Designing a nanobody against a Leucothrix pacifica OmpR/PhoB-type domain

The target is an OmpR/PhoB-type domain-containing protein from Leucothrix pacifica: MTLLPDQYTCIIDEERVESTPVEFRLLHTMVSSPGRVFSRDSLMESSYVDGRIVSDRTVDSHVKNLRKKVSQASGNEYLIHSIYGVGYKVE

The starting nanobody and first template, numbered sequentially along the chain: QVQLVESGGGLVQPRGSLRLSCAASGFTSGILKVSWYRQAPGKEREMVSTIIIVDGETNYSDSVKGRFTISRDNAKNTVYLHMNSLKPEDTAVYYCNALGGSSNPWGQGTQVTVSS

Predicted starting complex, target first:
């Protein structure tokens, strides 16, 4: 997997996946520590510049949209794992 | 793990400029966000500016907007705070804080004094 921050794009299984800035930051956070489960609060804190989180969308909504983009582009439905009651990770 | 060292503080006259540096060492690849805070004597610590390391998105407190600029040099693992048009109210100890993985280290602080 290759991250292209200037383009908010990642290369997954040789496929180009364009994302929003928030989606890109969520992905970058999780891939920075593969196998680690990140809580929703940790993901929110790392993805926004404002210490008081002001967002129209939840972390769950952003992860759902990111998964959809990854699946549509590469067919990879297993990149992001939901850990019930805890949060999200990548392997 | 990760250590932060601030530098660049000093004594400056009103309307002067300073550049603060926050140099990171250790396991720096996990750093996601860096923020500058300041604390004046008898006051609570307050956020000054924040930068997201991966893409450079920034935020500023209302008190410094238009006068301060936060920037990063990822190759040097360093974040800067460029302070212009300094006022006596900017006198404080300035701290950097990194958000990363399982730890959120603070630097030791650097004193900025703007003479009246």
């Amino acid at each position: 997997m290759t991250l292209l921050p200037d383009q908010y794009t990642c290369i997954i299984d040789e496929e180009r996946v364009e994302s929003t800035p928030v989606e890109f930051r969520l992905l970058h956070t999780m891939v920075s520590s593969p196998g680690r489960v990140f809580s929703r609060d940790s993901l929110m804190e790392s993805s926004y510049v404002d210490g008081r989180i002001v967002s129209d969308r939840t972390v769950d909504s952003h992860v759902k949209n990111l998964r959809k983009k990854v699946s549509q582009a590469s067919g990879n439905e297993y990149l992001i794992h939901s850990i019930y009651g805890v949060g999200y990770k990548v392997e | 793990q990760v250590q932060l060292v601030e530098s660049g503080g000093g004594l400056v006259q009103p309307r002067g400029s300073l550049r603060l540096s926050c140099a990171a060492s250790g396991f720096t690849s996990g750093i996601l966000k860096v923020s500058w805070y300041r604390q004046a004597p008898g006051k609570e610590r307050e956020m000054v500016s924040t930068i997201i390391i991966v893409d450079g998105e920034t935020n500023y407190s209302d008190s410094v907007k238009g006068r301060f600029t936060i920037s990063r040099d990822n190759a040097k693992n360093t974040v800067y705070l460029h302070m212009n048009s300094l006022k006596p109210e900017d006198t404080a100890v300035y701290y950097c804080n990194a958000l990363g993985g399982s730890s959120n280290p603070w630097g030791q602080g650097t004193q900025v004094t703007v003479s009246s």

However plausible they seem, the structures and binding effects below are computed predictions, not measurements.

1. Q: The binder's K33, in CDR1, hydrogen-bonds to the backbone of target E45 and Y48, while T50, in CDR2, rests against target V49. Does K33H+T50K do anything to predicted binding? A: Yes, it weakens it, and the template stays. The mutant has no reliable placement on the target. Histidine may be too short to reach the backbone as lysine does, or a charge may sit poorly beside the nonpolar V49.

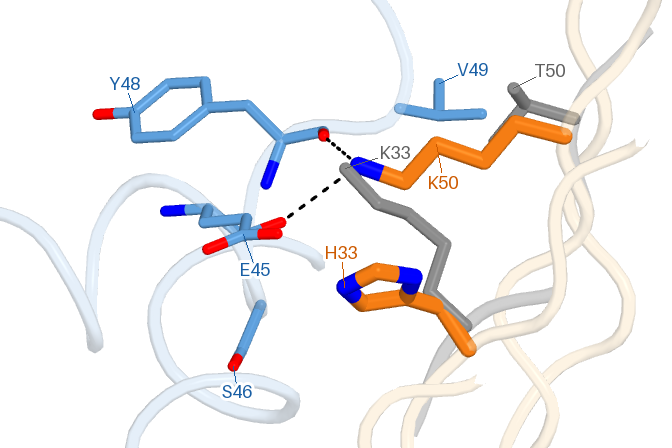
K33H+T50K near target E45, S46, Y48 and V49, with old side chains in gray, new ones in orange and target residues in blue. Only one of the repeated predictions is pictured each time, with dashes for its possible hydrogen bonds; the discussion ignores those that don't recur across predictions.

2. Q: The binder's N59, in CDR2, lies against target V49, and S102, in CDR3, grazes target R36. Relative to the template, is N59F+S102A predicted to bind more tightly or more loosely? A: More loosely, so neither replacement is kept. No convincing complex emerges. A rigid ring may fit badly beside V49, but the loss of the serine hydroxyl could also contribute.

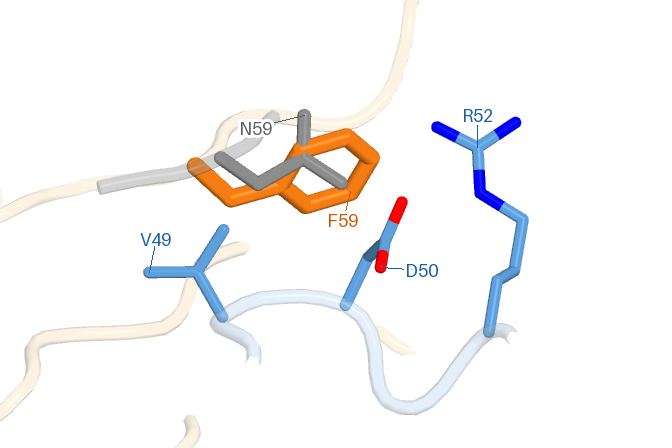
N59F beside target V49, D50 and R52.

3. Q: The binder's V54, in CDR2, nestles against target P5, F24 and H28, while S102 has only its slight contact with target R36. What happens to predicted affinity when V54Y+S102N is introduced? A: It falls sharply, and the template stands. The binding geometry becomes uncertain. Tyrosine is probably too large for the space valine fills, although its effect cannot be separated from that of S102N.

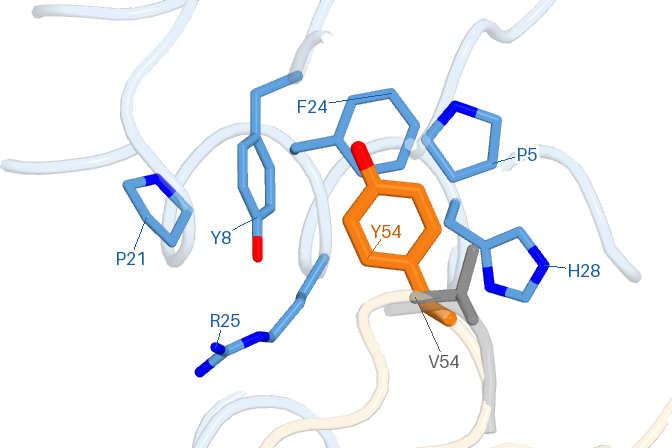
V54Y, laid onto the template's pose, with target P5, Y8, P21, F24, R25 and H28.

4. Q: In the binder's CDR3, G101 makes a backbone hydrogen bond to target R36, which S102 only brushes. Would you class G101H+S102D as affinity-enhancing, affinity-reducing or neutral? A: Affinity-enhancing, by prediction, and it becomes the template. H101 keeps the backbone bond, packs against target T29, S32 and F38, and hydrogen-bonds to target S33. D102 forms a salt bridge with R36, while the binder's V54 loses touch with target F24. Both the added packing and the charge pairing could explain the gain.

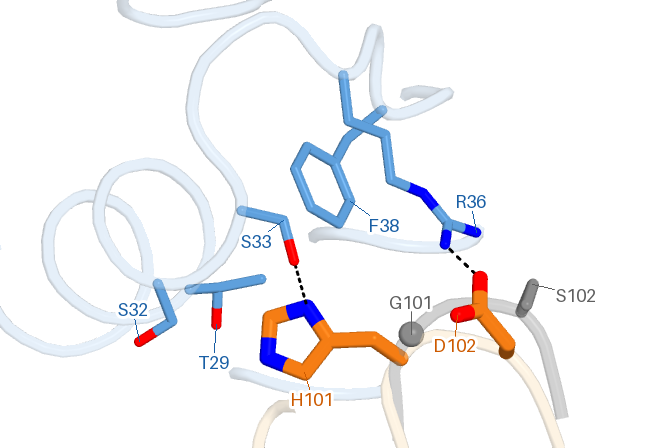
G101H+S102D with target T29, S32, S33, R36 and F38.

5. Q: The binder's I52, in CDR2, packs against target R25 and V49, and L99, in CDR3, against the target's helical E45 and S46. Is binding enhanced by I52F+L99D? A: No, it is predicted to be greatly diminished, and both replacements are dropped. The mutant finds no dependable position. Aspartate would put a negative charge next to E45, and phenylalanine may not match the space that isoleucine occupies.

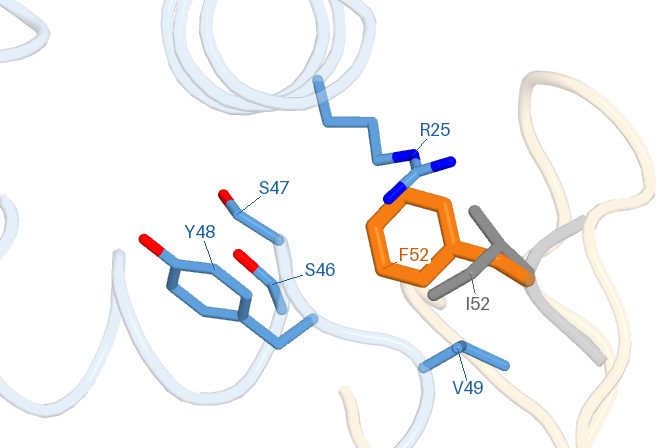
I52F, laid onto the template's pose, with target R25, S46, S47, Y48 and V49.

6. Q: The binder's L32, in CDR1, touches target T29 and S46, and V54 now touches target P5 and H28. Does L32W+V54I do anything to binding at all? A: Yes, it is expected to weaken it, so the template is unchanged. W32 keeps leucine's partners, adds target F38 and hydrogen-bonds to target S32. I54 regains target F24, while the binder's H101 loses target T29. These contacts do not readily explain the decline, a reminder that touching more of the target need not mean fitting it better.

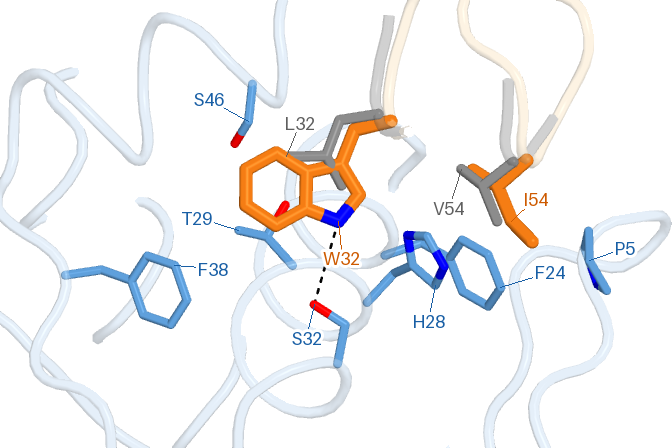
L32W+V54I with target P5, F24, H28, T29, S32, F38 and S46.

7. Q: The binder's L32 sits against target T29 and S46, and I52 against target R25 and V49. Compared with the template, is L32I+I52R a tighter or a looser binder? A: Much looser in the prediction, and it is set aside. No trustworthy arrangement is found. Arginine at 52 would bring a positive charge up to R25 in place of a compact nonpolar group, a likely problem, though the altered branching at 32 may matter too.

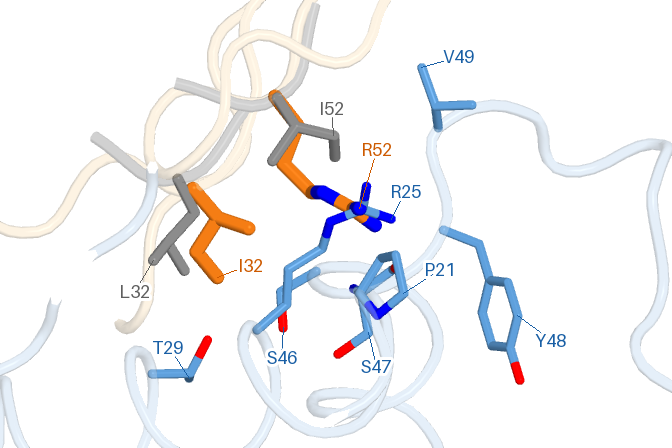
L32I+I52R, laid onto the template's pose, with target P21, R25, T29, S46, S47, Y48 and V49.

8. Q: The binder's T50 contacts target V49. D55, also in CDR2, packs against and hydrogen-bonds to Y8 on a target strand, and forms a salt bridge with target R25. What happens to affinity with T50I+D55N? A: Predicted affinity drops steeply, and the template holds. The complex is no longer well defined. Asparagine resembles aspartate in shape but lacks the charge to pair with R25, and isoleucine may be too bulky at 50.

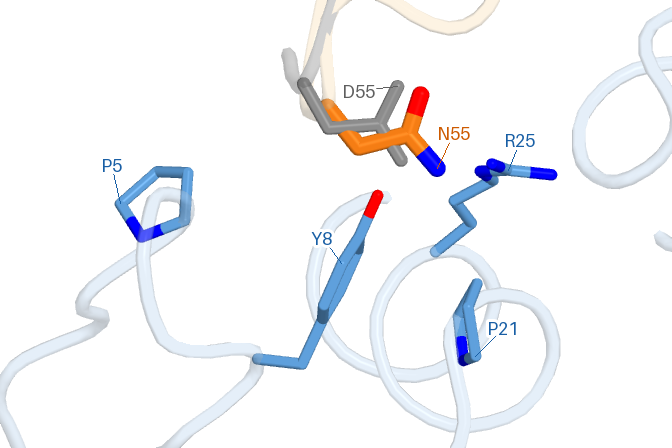
D55N, laid onto the template's pose, with target P5, Y8, P21 and R25.

9. Q: The binder's T50 touches target V49. H101 packs against target T29, S32 and F38, and hydrogen-bonds to target S33 and, through its backbone, R36. Is T50Y+H101D affinity-enhancing, affinity-reducing or neutral? A: Strongly affinity-reducing, as modelled, so it is not adopted. Its placement is unresolved. Tyrosine may crowd position 50, and aspartate would set a charge against the nonpolar ring of F38.

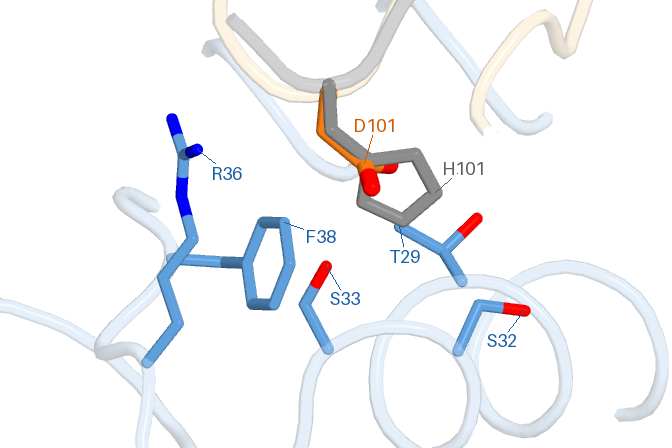
H101D, laid onto the template's pose, with target T29, S32, S33, R36 and F38.

10. Q: In the binder's CDR2, E57 lies against target R25 and V49 and forms a salt bridge with R25, while T58 skims V49. Does E57M+T58M enhance binding? A: No, predicted binding is diminished, and the template remains. M57 preserves the packing on both target residues but cannot form the salt bridge, and M58 makes no lasting contact. Losing an acid near R25 is a plausible cause, though T58M may share the blame.

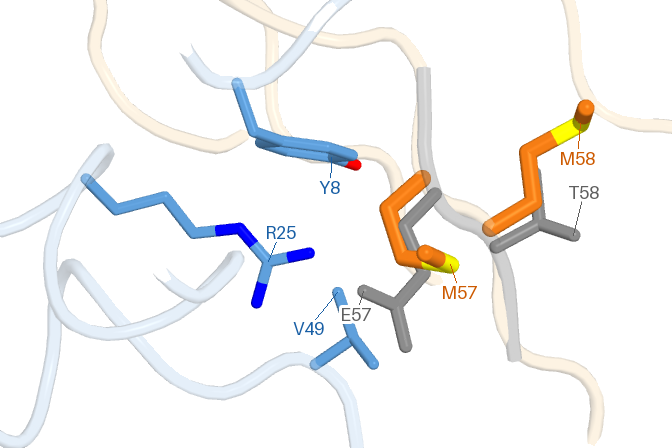
E57M+T58M with target Y8, R25 and V49.

11. Q: In the binder's CDR3, L99 rests on target E45 and S46, and N104 just reaches E45. Does L99Q+N104D have any effect on binding? A: Yes, it is predicted to weaken it severely, and neither replacement carries forward. The mutant cannot be positioned with confidence. Glutamine makes a hydrophobic contact polar, while aspartate at 104 may be repelled by E45.

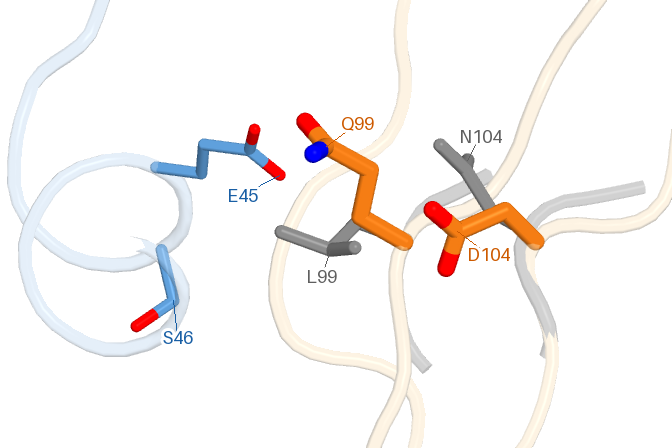
L99Q+N104D beside target E45 and S46.

12. Q: The binder's I52 packs against target R25 and V49, and L99 against target E45 and S46. Does I52V+L99N bind more tightly or more loosely than the template? A: Far more loosely, by prediction, so the template is retained. No clear binding mode appears. Valine is only one carbon smaller than isoleucine but could leave a gap. Asparagine, like aspartate and glutamine before it, takes away the hydrophobic side chain at 99, which may be the common problem.

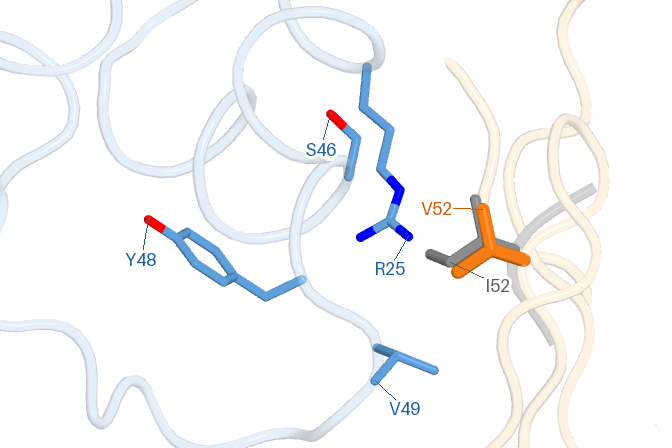
I52V with target R25, S46, Y48 and V49.

13. Q: The binder's T50 meets target V49, while D55 engages target Y8 and pairs with target R25. What does introducing T50R+D55S do to affinity? A: Computed affinity falls a long way, and the mutant is discarded. Its position on the target is in doubt. As with T50I+D55N, position 50 grows and position 55 loses its charge, so crowding, a lost salt bridge or both could be responsible.

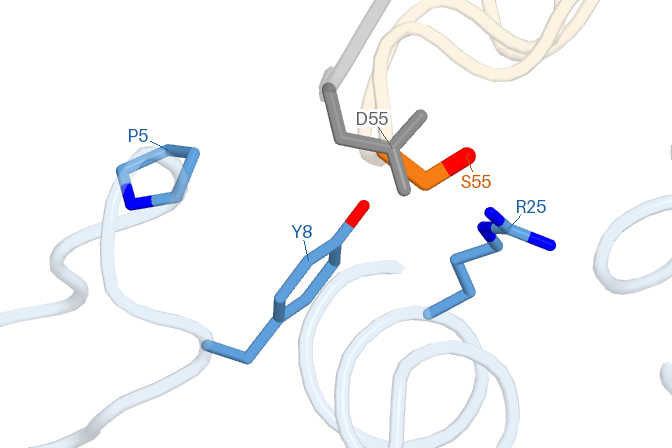
D55S, laid onto the template's pose, with target P5, Y8 and R25.

14. Q: The binder's I52 and E57 both lie against target R25 and V49, with E57 also forming a salt bridge to R25. How would you classify I52D+E57Q: enhancing, reducing or neutral? A: Strongly reducing for predicted affinity, leaving the template in place. No reliable complex is obtained. Moving the acid from 57 to 52 keeps a negative charge near R25, but probably sacrifices nonpolar packing against V49.

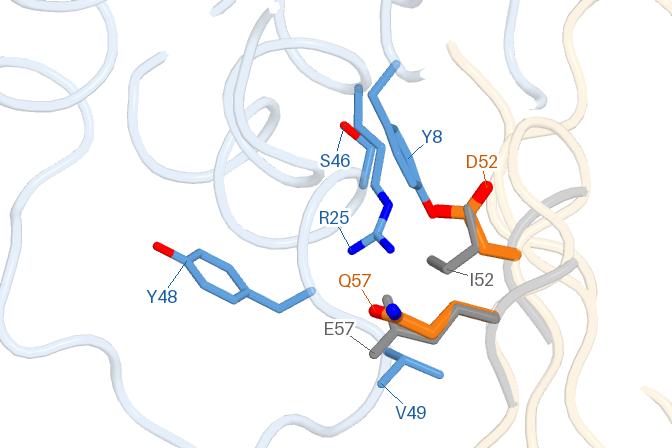
I52D+E57Q, laid onto the template's pose, with target Y8, R25, S46, Y48 and V49.

15. Q: The binder's N59 now touches V49 and D50 in a target loop. H101 contacts target T29, S32, S33 and F38, and bonds to target R36 through its backbone. Is binding enhanced by N59L+H101A? A: Yes, it is predicted to be enhanced, and this becomes the template. L59 keeps both partners, and A101 retains only the R36 backbone bond and the F38 contact. The binder's V54 recovers target F24. Leucine may suit V49 better than asparagine does, with more flexibility than phenylalanine, and histidine's extra contacts appear dispensable.

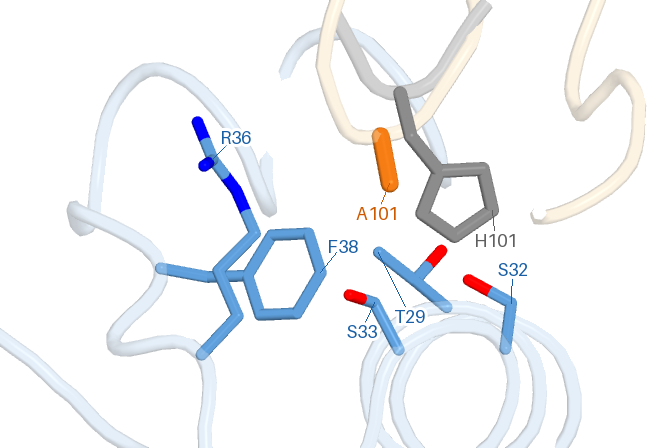
H101A with target T29, S32, S33, R36 and F38.

16. Q: The binder's T58 grazes target V49, while A101 touches target F38 and makes the backbone bond to target R36. Does T58S+A101H do anything to binding at all? A: Not really, it is predicted to be about neutral, and the template stays. S58 still grazes V49, and H101 recovers its earlier contacts. The binder's S29 gains a hydrogen bond to target S33, while V54 again loses target F24. Histidine and alanine thus seem comparable at 101, which points to N59L for the previous gain, although T58S clouds the comparison.

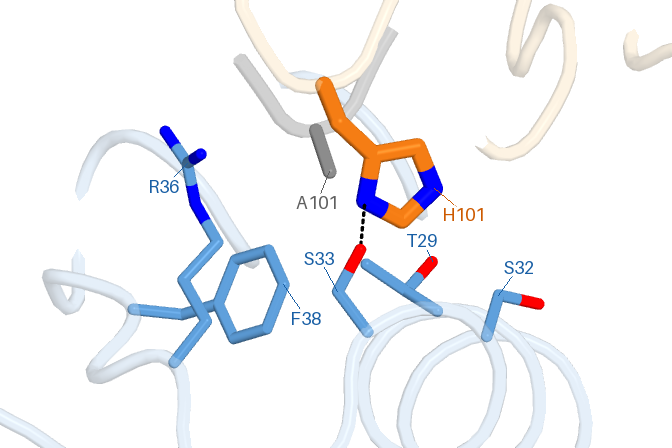
A101H with target T29, S32, S33, R36 and F38.

The best design is mutant 15, which differs from the start by N59L+G101A+S102D. It is predicted to bind far better than the starting nanobody, with moderate confidence in the modelled interface.

Its sequence is: QVQLVESGGGLVQPRGSLRLSCAASGFTSGILKVSWYRQAPGKEREMVSTIIIVDGETLYSDSVKGRFTISRDNAKNTVYLHMNSLKPEDTAVYYCNALGADSNPWGQGTQVTVSS

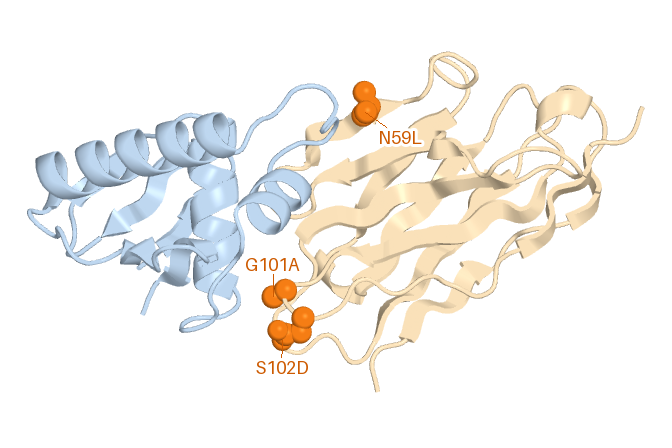
The whole final complex, with the target in pale blue, the binder in pale orange and side chains that differ from the start as orange spheres.

What does this target want from a binder? Replacements came in pairs, so each preference is an inference. The predictions favor medium-sized aliphatic side chains on the binder: L32 against target T29 and S46, I52 against R25, Y48 and V49, V54 against P5, F24 and H28, L59 against V49 and D50, and L99 against E45 and S46.

They also favor acids facing the target's arginines, with the binder's D55 pairing with R25 and bonding to Y8, and D102 pairing with R36. The binder's E57 is worth keeping, although in the final model it packs against target R25 and V49 without its salt bridge. The binder's K33 supplies hydrogen bonds to the backbone of target E45 and Y48, and the small T50 suits target V49. Binder position 101 accepts alanine or histidine, both of which keep the backbone bond to target R36 and reach F38.

On the binder, the predictions argue against larger side chains at 50, aromatic rings at 32, 52, 54 or 59, charges at 52, polar residues at 99, and removing the acids at 55 or 57.